# Shaping an antibody against ribonuclease P protein component 1

How can an antibody grip a surface where nonpolar side chains lie among charges and polar backbone groups? Burying the former is generally favorable, while the latter need new partners to replace the water they lose. This site on ribonuclease P protein component 1, from Nitrososphaerota, poses that problem across strands, helices and loops. All structures and effects on binding here are computed, not measured.

Target sequence: MTSPENVLVHEIIGLDAKIVESTDPTLEGVSGSIVFETKNMISIRSDLDSSVKQIAKRAAKKIEIKTHFGVCFISGSSLIGRPEDRISRLNN

Starting antibody Fv: VH: QVQLVQSGAEVKKPGASVKVSCKASGYTFTDLVIHWVRQAPGQGLEWIGEFFIRFDSTNYNEKFKSKATMTVDTSTNTAYMELSSLRSEDTAVYYCASNDLDDDGLALDYWGQGTLVTVSS VL: DIQMTQSPSSLSASVGDRVTITCSASSSVADLYWYQQKPGKAPKLLIYDDSNLASGVPSRFSGSGSGTDYTFTISSLQPEDIATYYCQQGNSSPPTFGQGTKVEIK

The predicted pose of the binder on its target:
């Protein structure tokens, strides 16, 4: 189960997310479920119209992620990489 | 390597419609994002829309929502764009292009050869 | 949508000249791409991730910049470089392009 304490080391596909802050104001407020993830990108299916938007993790300064056990706020840069690669980076 | 091969040039009268095809090969079709881009004579690139094949999801440039309809046929690995109610200002070269969902980034690495659609009375 | 503005819209230069094209974004972009489109041909990716050359692209082409301001340079213009050049932002789908810069030989 994904929680605020372990989100960086788990798959985030299926979790609800919202872009809270971005250097690109057109991304702020984008929200929905995470449907896909690569090293540098996340794809969010919008709550508003069900369209899928592919977003660079580096463009998101603050992301709200709803986990089963609470809400957390993380930077897109801390999400760079796949979960297994993030685990390696955290142990360093 | 992804290869995108488009249907041939079309000449149409105002009011008609046209359907341009884009056959993909060299990669798993459902992992592509297919984009359509037009270029009127002497003009720049104008994005029409994208089809995320894996998610069966489309996004249209608002300017083209009533003009263009994008579809795919996964049995033939072919994307289609239909333009309706053609007018002379729709005369342009229409390109399909792709980025691959598993590639990390938004660069359009692969482009079709373009399809010239000419609308004249 | 992020607006991408290129400058100049066209230029004419001699073979061997250094050519510089700028691309300004309405807000900060994560990555920037550059395309070359020769007359009658589809666009071709030249530069990805701001400054990395795509496979097979000559070293006279380069890109630099960050944030909102990006520069594309041809260090020594060649006759085969006659083309229109476009920038593209890499923040999110859908892609948005600059309006293009047409490069000609004097």
């Amino acid at each position: 189960m994904t929680s605020p304490e372990n989100v960086l080391v788990h798959e985030i596909i299926g979790l609800d997310a919202k872009i809270v802050e971005s250097t690109d104001p057109t991304l702020e407020g984008v929200s929905g479920s995470i449907v896909f993830e690569t090293k540098n990108m996340i794809s969010i299916r919008s709550d508003l119209d069900s369209s899928v938007k592919q977003i660079a993790k580096r463009a998101a300064k603050k992301i709200e992620i709803k986990t089963h056990f609470g809400v957390c706020f993380i930077s897109g840069s801390s999400l760079i990489g796949r979960p297994e690669d993030r685990i390696s980076r955290l142990n360093n | 390597q992804v290869q995108l091969v488009q249907s041939g040039a079309e000449v149409k009268k105002p009011g008609a419609s046209v359907k341009v095809s884009c056959k993909a090969s060299g990669y798993t079709f459902t992992d592509l994002v297919i984009h359509w881009v037009r270029q009127a004579p002497g003009q720049g690139l104008e994005w029409i829309g994208e089809f995320f094949i894996r998610f069966d999801s489309t996004n249209y440039n608002e300017k083209f929502k009533s003009k263009a309809t994008m579809t795919v046929d996964t049995s033939t690995n072919t994307a289609y764009m239909e333009l309706s109610s053609l007018r002379s200002e729709d005369t342009a070269v229409y390109y399909c292009a792709s980025n691959d969902l598993d590639d990390d980034g938004l660069a359009l690495d692969y482009w079709g050869q373009g399809t010239l659609v000419t609308v004249s009375s | 949508d992020i607006q991408m503005t290129q400058s100049p819209s066209s230029l004419s230069a001699s073979v061997g000249d250094r050519v510089t094209i700028t691309c300004s974004a309405s807000s900060s972009v994560a990555d920037l791409y550059w395309y070359q489109q020769k007359p009658g041909k589809a666009p071709k990716l030249l530069i990805y991730d701001d400054s990395n050359l795509a496979s097979g692209v000559p070293s006279r082409f380069s890109g630099s910049g960050s944030g909102t301001d990006y520069t594309f340079t041809i260090s020594s213009l060649q006759p085969e470089d006659i083309a229109t050049y476009y920038c593209q932002q890499g923040n999110s789908s859908p892609p948005t392009f600059g309006q293009g810069t047409k490069v000609e030989i004097k």

Binder residues carry H: for the heavy chain or L: for the light chain, and target residues have no prefix. Numbering is sequential along each chain. Each trial mutates the parent sequence, meaning the best design so far, and only improvements are carried forward.

## Trial 1

Problem: What follows from valine in place of H:Asp104, aspartate in place of L:Ser27 and leucine in place of L:Ser93?

Solution: A large predicted loss. In the parent sequence, H:Asp104 hydrogen-bonds to Thr38 and Asn40, L:Ser93 to Lys53 and Gln54, and L:Ser27 grazes Asp24. Nonpolar replacements may disrupt those bonds, but the variant cannot be placed reliably enough to tell.

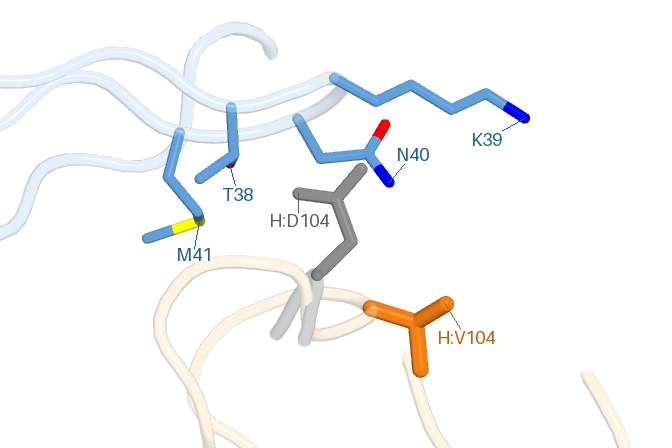
Valine (orange) in place of H:Asp104 (gray), with target residues Thr38, Lys39, Asn40 and Met41 in blue. Only one of the repeated predictions is pictured each time, with dashes for its possible hydrogen bonds; the description keeps to bonds found in a majority of the models.

## Trial 2

Problem: How does the design fare with valine in place of L:Asn91 and isoleucine in place of L:Ser93?

Solution: The pair is expected to reduce affinity. Valine still meets Ala59 but loses asparagine's hydrogen bonds to Asp24 and Ala56, while isoleucine gives up backbone bonds to Lys53 and Gln54. Branched side chains may keep this loop from settling against the target strand.

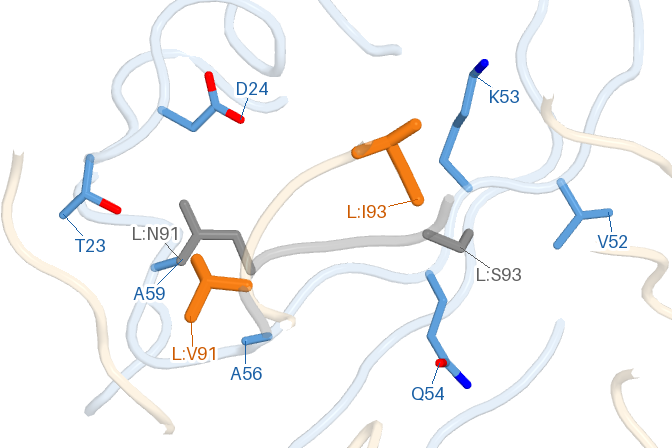
Valine in place of L:Asn91 and isoleucine in place of L:Ser93, with Asp24, Gln54 and Ala56.

## Trial 3

Problem: What about valine in place of H:Asn59, aspartate in place of H:Asn99 and histidine in place of L:Asn91?

Solution: These are predicted to destabilize the complex greatly. H:Asn59 normally bonds to the Val52 backbone and L:Asn91 to Asp24, while H:Asn99 only brushes Gln54. Losing the bonding amides is a plausible cause, though no dependable structure shows it.

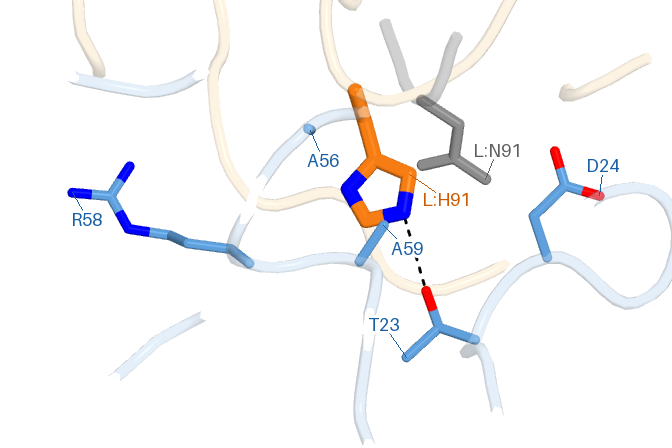
Histidine in place of L:Asn91, with Asp24, Ala56 and Ala59.

## Trial 4

Problem: What comes of isoleucine in place of both H:Phe52 and L:Pro95?

Solution: A predicted gain, and both mutations are kept. H:Ile52 rests against Val52 and Gln54 as phenylalanine does, so an aromatic ring seems unnecessary. Neither residue at L:95 holds the target, although L:Ser28 now meets Thr23. The contacts leave the source of the gain unclear.

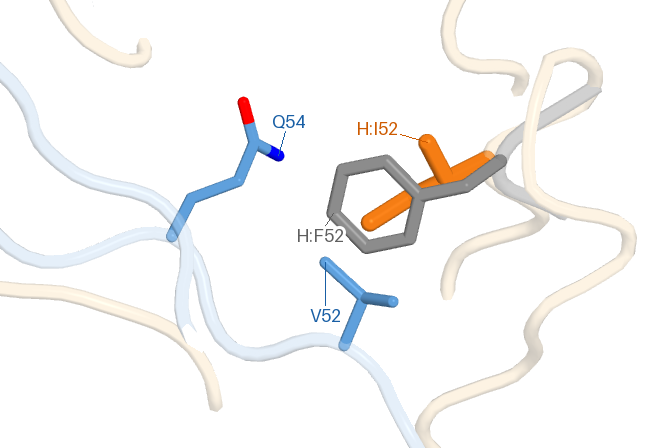
Isoleucine in place of H:Phe52, beside target Val52 and Gln54.

## Trial 5

Problem: How does the complex respond to glutamate in place of H:Asp100 and arginine in place of L:Gly90?

Solution: The mutations are predicted to stabilize it, and both join the parent sequence. H:100 stays out of steady contact, and arginine, like glycine, only skims the target. L:Ser92 gains a hydrogen bond to the Gln54 backbone, while H:Asp104 loses contacts with Thr38 and Asn40. The benefit may be indirect.

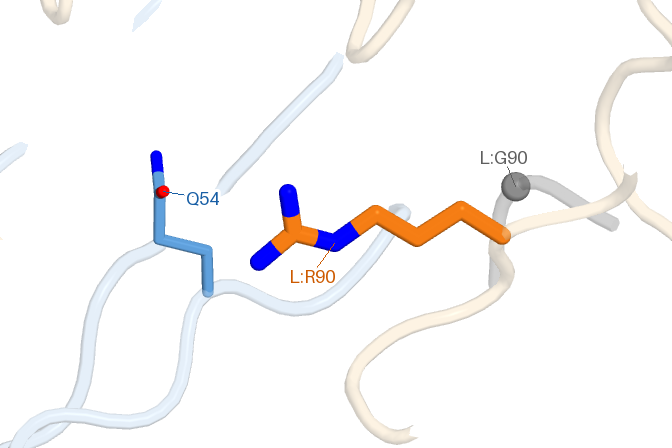
Arginine in place of L:Gly90, near Gln54.

## Trial 6

Problem: What do glutamine in place of H:Val33 and serine in place of H:Asp104 do?

Solution: Predicted affinity hardly moves, so neither is kept. Glutamine turns a faint contact with Gln54 into a hydrogen bond. Serine loses aspartate's bond to Lys39 but engages Thr38 and Asn40 through its backbone, and H:Asp102 gains a salt bridge to Arg82. New polar contacts may only repay the cost of shedding water.

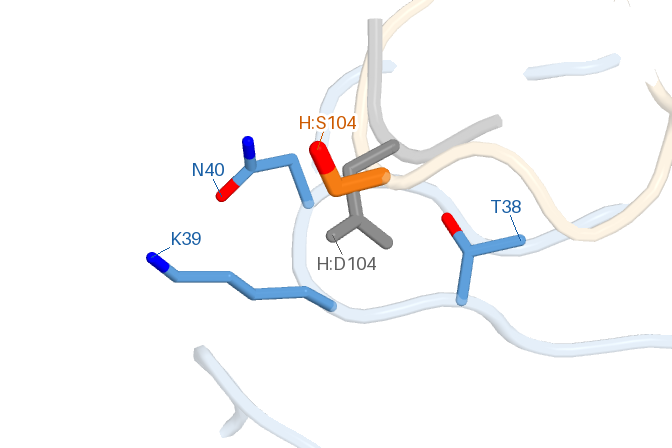
Serine in place of H:Asp104, with Thr38, Lys39 and Asn40.

## Trial 7

Problem: Take tyrosine in place of both H:Asn59 and L:Arg90, and methionine in place of L:Asn91. What happens?

Solution: Expected affinity falls sharply. H:Tyr59 loses the hydrogen bonds to Val52 and Lys53. Methionine keeps the backbone bond to Ala56, but its side chain cannot donate one to Asp24. L:Tyr90 reaches Met41 as H:Leu106 leaves it, an exchange that apparently fails to compensate.

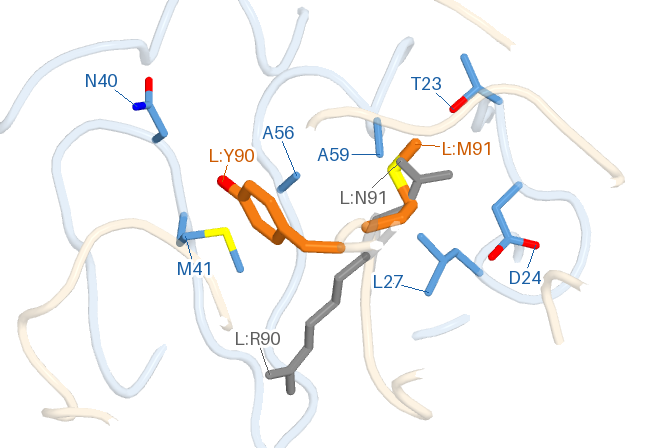
Methionine in place of L:Asn91 and tyrosine in place of L:Arg90, with Asp24, Met41 and Ala56.

## Trial 8

Problem: Where do aspartate in place of H:Ser57 and glutamate in place of L:Ser92 lead?

Solution: To a large predicted loss, with no trustworthy model of the complex. In the parent sequence, these serines hydrogen-bond to the backbones of Val52 and Gln54, respectively, and L:Ser92 nestles against Leu27 and Ile55. Carboxylates, costly to bury and unable to donate hydrogen bonds, probably suit such places poorly.

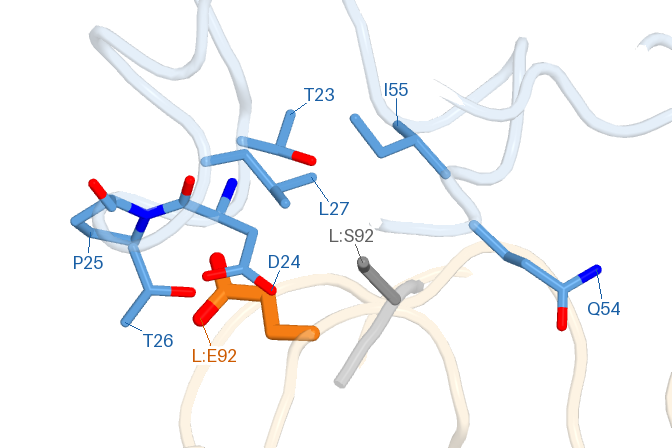
Glutamate in place of L:Ser92, overlaid on the earlier design's pose, with Leu27, Gln54 and Ile55.

## Trial 9

Problem: What results from lysine in place of H:Asn99, glycine in place of L:Arg90 and leucine in place of L:Pro94?

Solution: Together they are expected to enhance affinity, and all are carried forward. Where asparagine and proline make no lasting contact, lysine hydrogen-bonds to Gln54 and leucine lies against Lys53. Restoring glycine gives up only a faint direct contact, and H:Asp104 regains bonds to Thr38 and Asn40. Longer reach at H:99 and L:94 may help, but neither is tested alone.

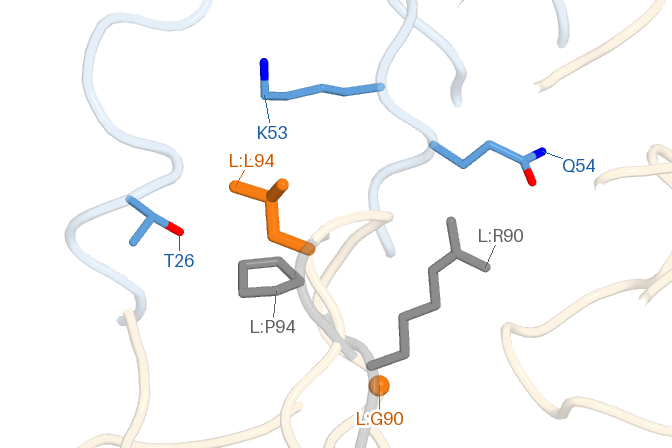
Glycine in place of L:Arg90 and leucine in place of L:Pro94, with Thr26, Lys53 and Gln54.

## Trial 10

Problem: What is the effect of aspartate in place of H:Glu100 and alanine in place of L:Asp31?

Solution: Essentially none is predicted, and the parent sequence stands. Neither position holds the target steadily before or after. The salt bridge between L:Asp31 and Arg58 in the starting design is already absent, which may explain why this charge seems dispensable.

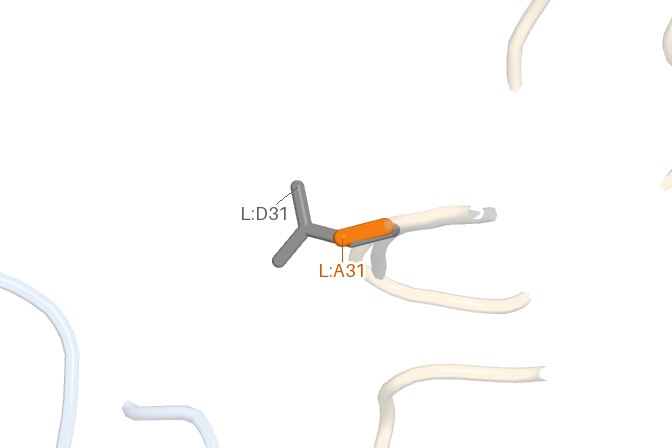
Alanine in place of L:Asp31, with no target residue near enough to show.

## Trial 11

Problem: How do tyrosine in place of H:Asn59, glycine in place of L:Asn91 and tyrosine in place of L:Ser92 fare?

Solution: They are predicted to destabilize the complex. H:Tyr59 trades the Val52 hydrogen bond for contact with Lys53. Glycine retains the backbone bond to Ala56 but has no side chain for Asp24 or Ala59, and L:Tyr92 meets Asp24 instead of Ile55. Aromatic contact seems a poor substitute for the lost bonds.

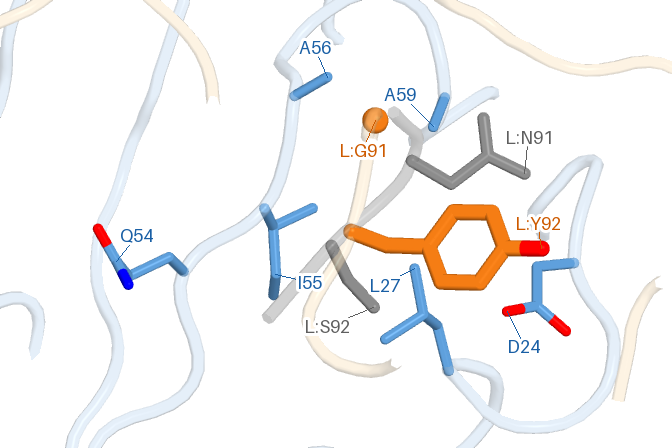
Glycine in place of L:Asn91 and tyrosine in place of L:Ser92, with Asp24, Leu27 and Ile55.

## Trial 12

Problem: What should we expect from tyrosine in place of H:Asp104 and aspartate in place of L:Asn91?

Solution: A predicted loss. Tyrosine stays with Asn40 but lets go of Thr38 and Lys39. Aspartate resembles asparagine in shape and keeps the Ala56 and Ala59 contacts, yet it replaces the hydrogen bond to Asp24 with a likely repulsion between negative charges. Either mutation could be responsible.

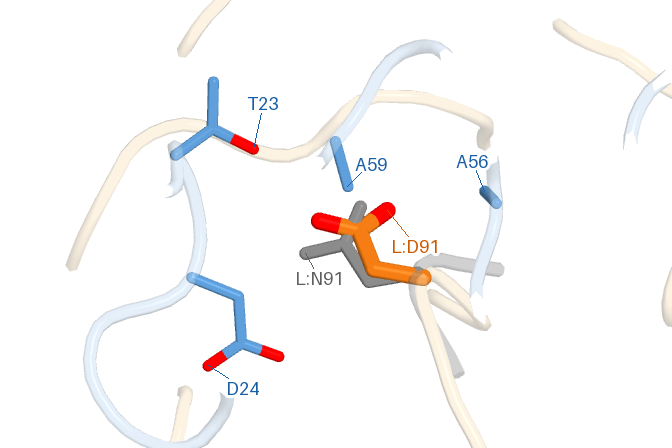
Aspartate in place of L:Asn91, with Asp24, Ala56 and Ala59.

## Trial 13

Problem: What happens with asparagine in place of H:Asp104 and phenylalanine in place of H:Leu106?

Solution: Modelled stability is about the same, and neither is retained. Asparagine preserves bonds to Thr38 and Lys39, suggesting that the charge is optional. Phenylalanine extends leucine's Met41 contact to Gln54, Ile55 and Ala56, but L:Ser92 parts from Ile55, perhaps offsetting any benefit.

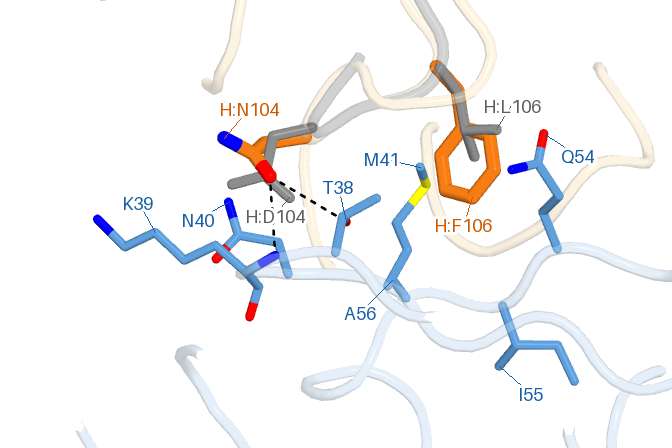
Asparagine in place of H:Asp104 and phenylalanine in place of H:Leu106, with Thr38, Asn40, Met41 and Ile55.

## Trial 14

Problem: Consider arginine in place of H:Lys99, lysine in place of H:Gly105 and leucine in place of L:Ser28. What follows?

Solution: Expected affinity stays level, leaving the parent sequence unchanged. Arginine, also a long hydrogen-bond donor, takes over lysine's bond to Gln54. H:Lys105 loses only glycine's marginal contact with Met41, and leucine remains against Thr23 without serine's backbone bond.

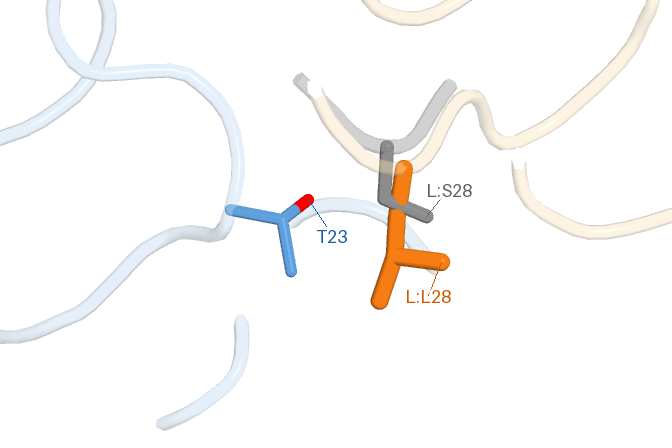
Leucine in place of L:Ser28, beside Thr23.

## Trial 15

Problem: How does the design take lysine in place of H:Asn59 and arginine in place of L:Ser93?

Solution: The pair is expected to reduce affinity severely. The original hydrogen bonds to the Val52 and Gln54 backbones vanish, the antibody shifts on the target, and H:Phe55 loses Val35 and Arg45. These long, positive side chains may not fit so close to the strand.

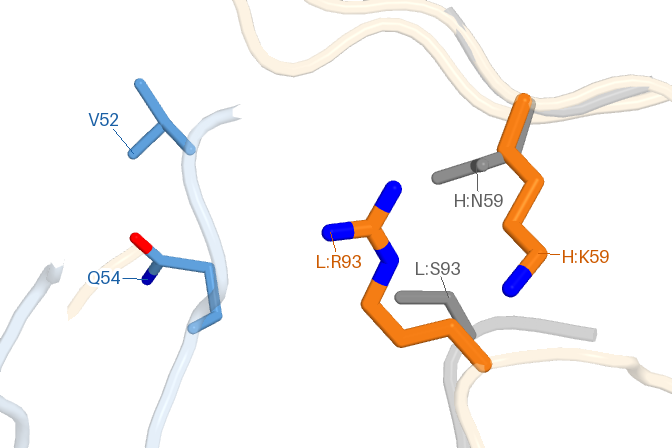
Arginine in place of L:Ser93 and lysine in place of H:Asn59, with Val52 and Gln54 and the old binder overlaid on the new pose.

## Trial 16

Problem: What comes of glycine in place of H:Leu101 and alanine in place of H:Leu106?

Solution: The outcome is a predicted loss. The leucines cover Phe36 and Met41, respectively, whereas neither small replacement keeps hold of the target. H:Lys99 also loses its bond to Gln54. Burying less nonpolar surface is a likely cause, though each mutation's share is unknown.

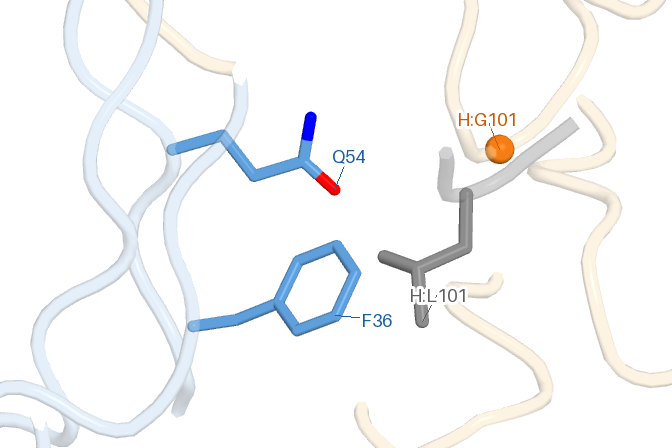
Glycine in place of H:Leu101, with Phe36 and Gln54.

## What the predictions favor

The best design comes from trial 9, a large predicted gain over the start. It carries the new residues H:Ile52, H:Lys99, H:Glu100, L:Leu94 and L:Ile95.

Final sequence: VH: QVQLVQSGAEVKKPGASVKVSCKASGYTFTDLVIHWVRQAPGQGLEWIGEFIIRFDSTNYNEKFKSKATMTVDTSTNTAYMELSSLRSEDTAVYYCASKELDDDGLALDYWGQGTLVTVSS VL: DIQMTQSPSSLSASVGDRVTITCSASSSVADLYWYQQKPGKAPKLLIYDDSNLASGVPSRFSGSGSGTDYTFTISSLQPEDIATYYCQQGNSSLITFGQGTKVEIK

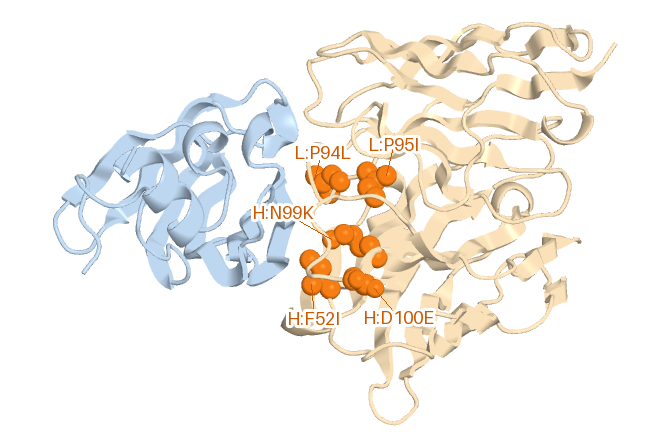
The final complex, with the target pale blue, the binder pale orange and side chains that differ from the start as orange spheres.

The predictions favor compact polar residues along the target strand from Val52 to Ala56. H:Ser57, H:Asn59 and L:Ser93 bond to its backbone, L:Ser92 fits against Ile55, and L:Asn91 bonds to Ala56 while offering a neutral amide to Asp24. Every trial replacing any of these is a predicted loss, although each changes several residues at once.

Around them, the models favor substantial nonpolar side chains: H:Ile52 against Val52, H:Phe55 against Val35 and Phe36, H:Leu101 against Phe36, leucine or phenylalanine at H:106 against Met41, and L:Leu94 along Lys53. Lysine or arginine at H:99 reaches Gln54, while aspartate, asparagine or serine at H:104 suits the loop from Thr38 to Asn40.

They argue against bulky or charged replacements for the strand-binding serines and asparagines, a negative charge facing Asp24, valine or tyrosine at H:104, and shrinking both H:Leu101 and H:Leu106.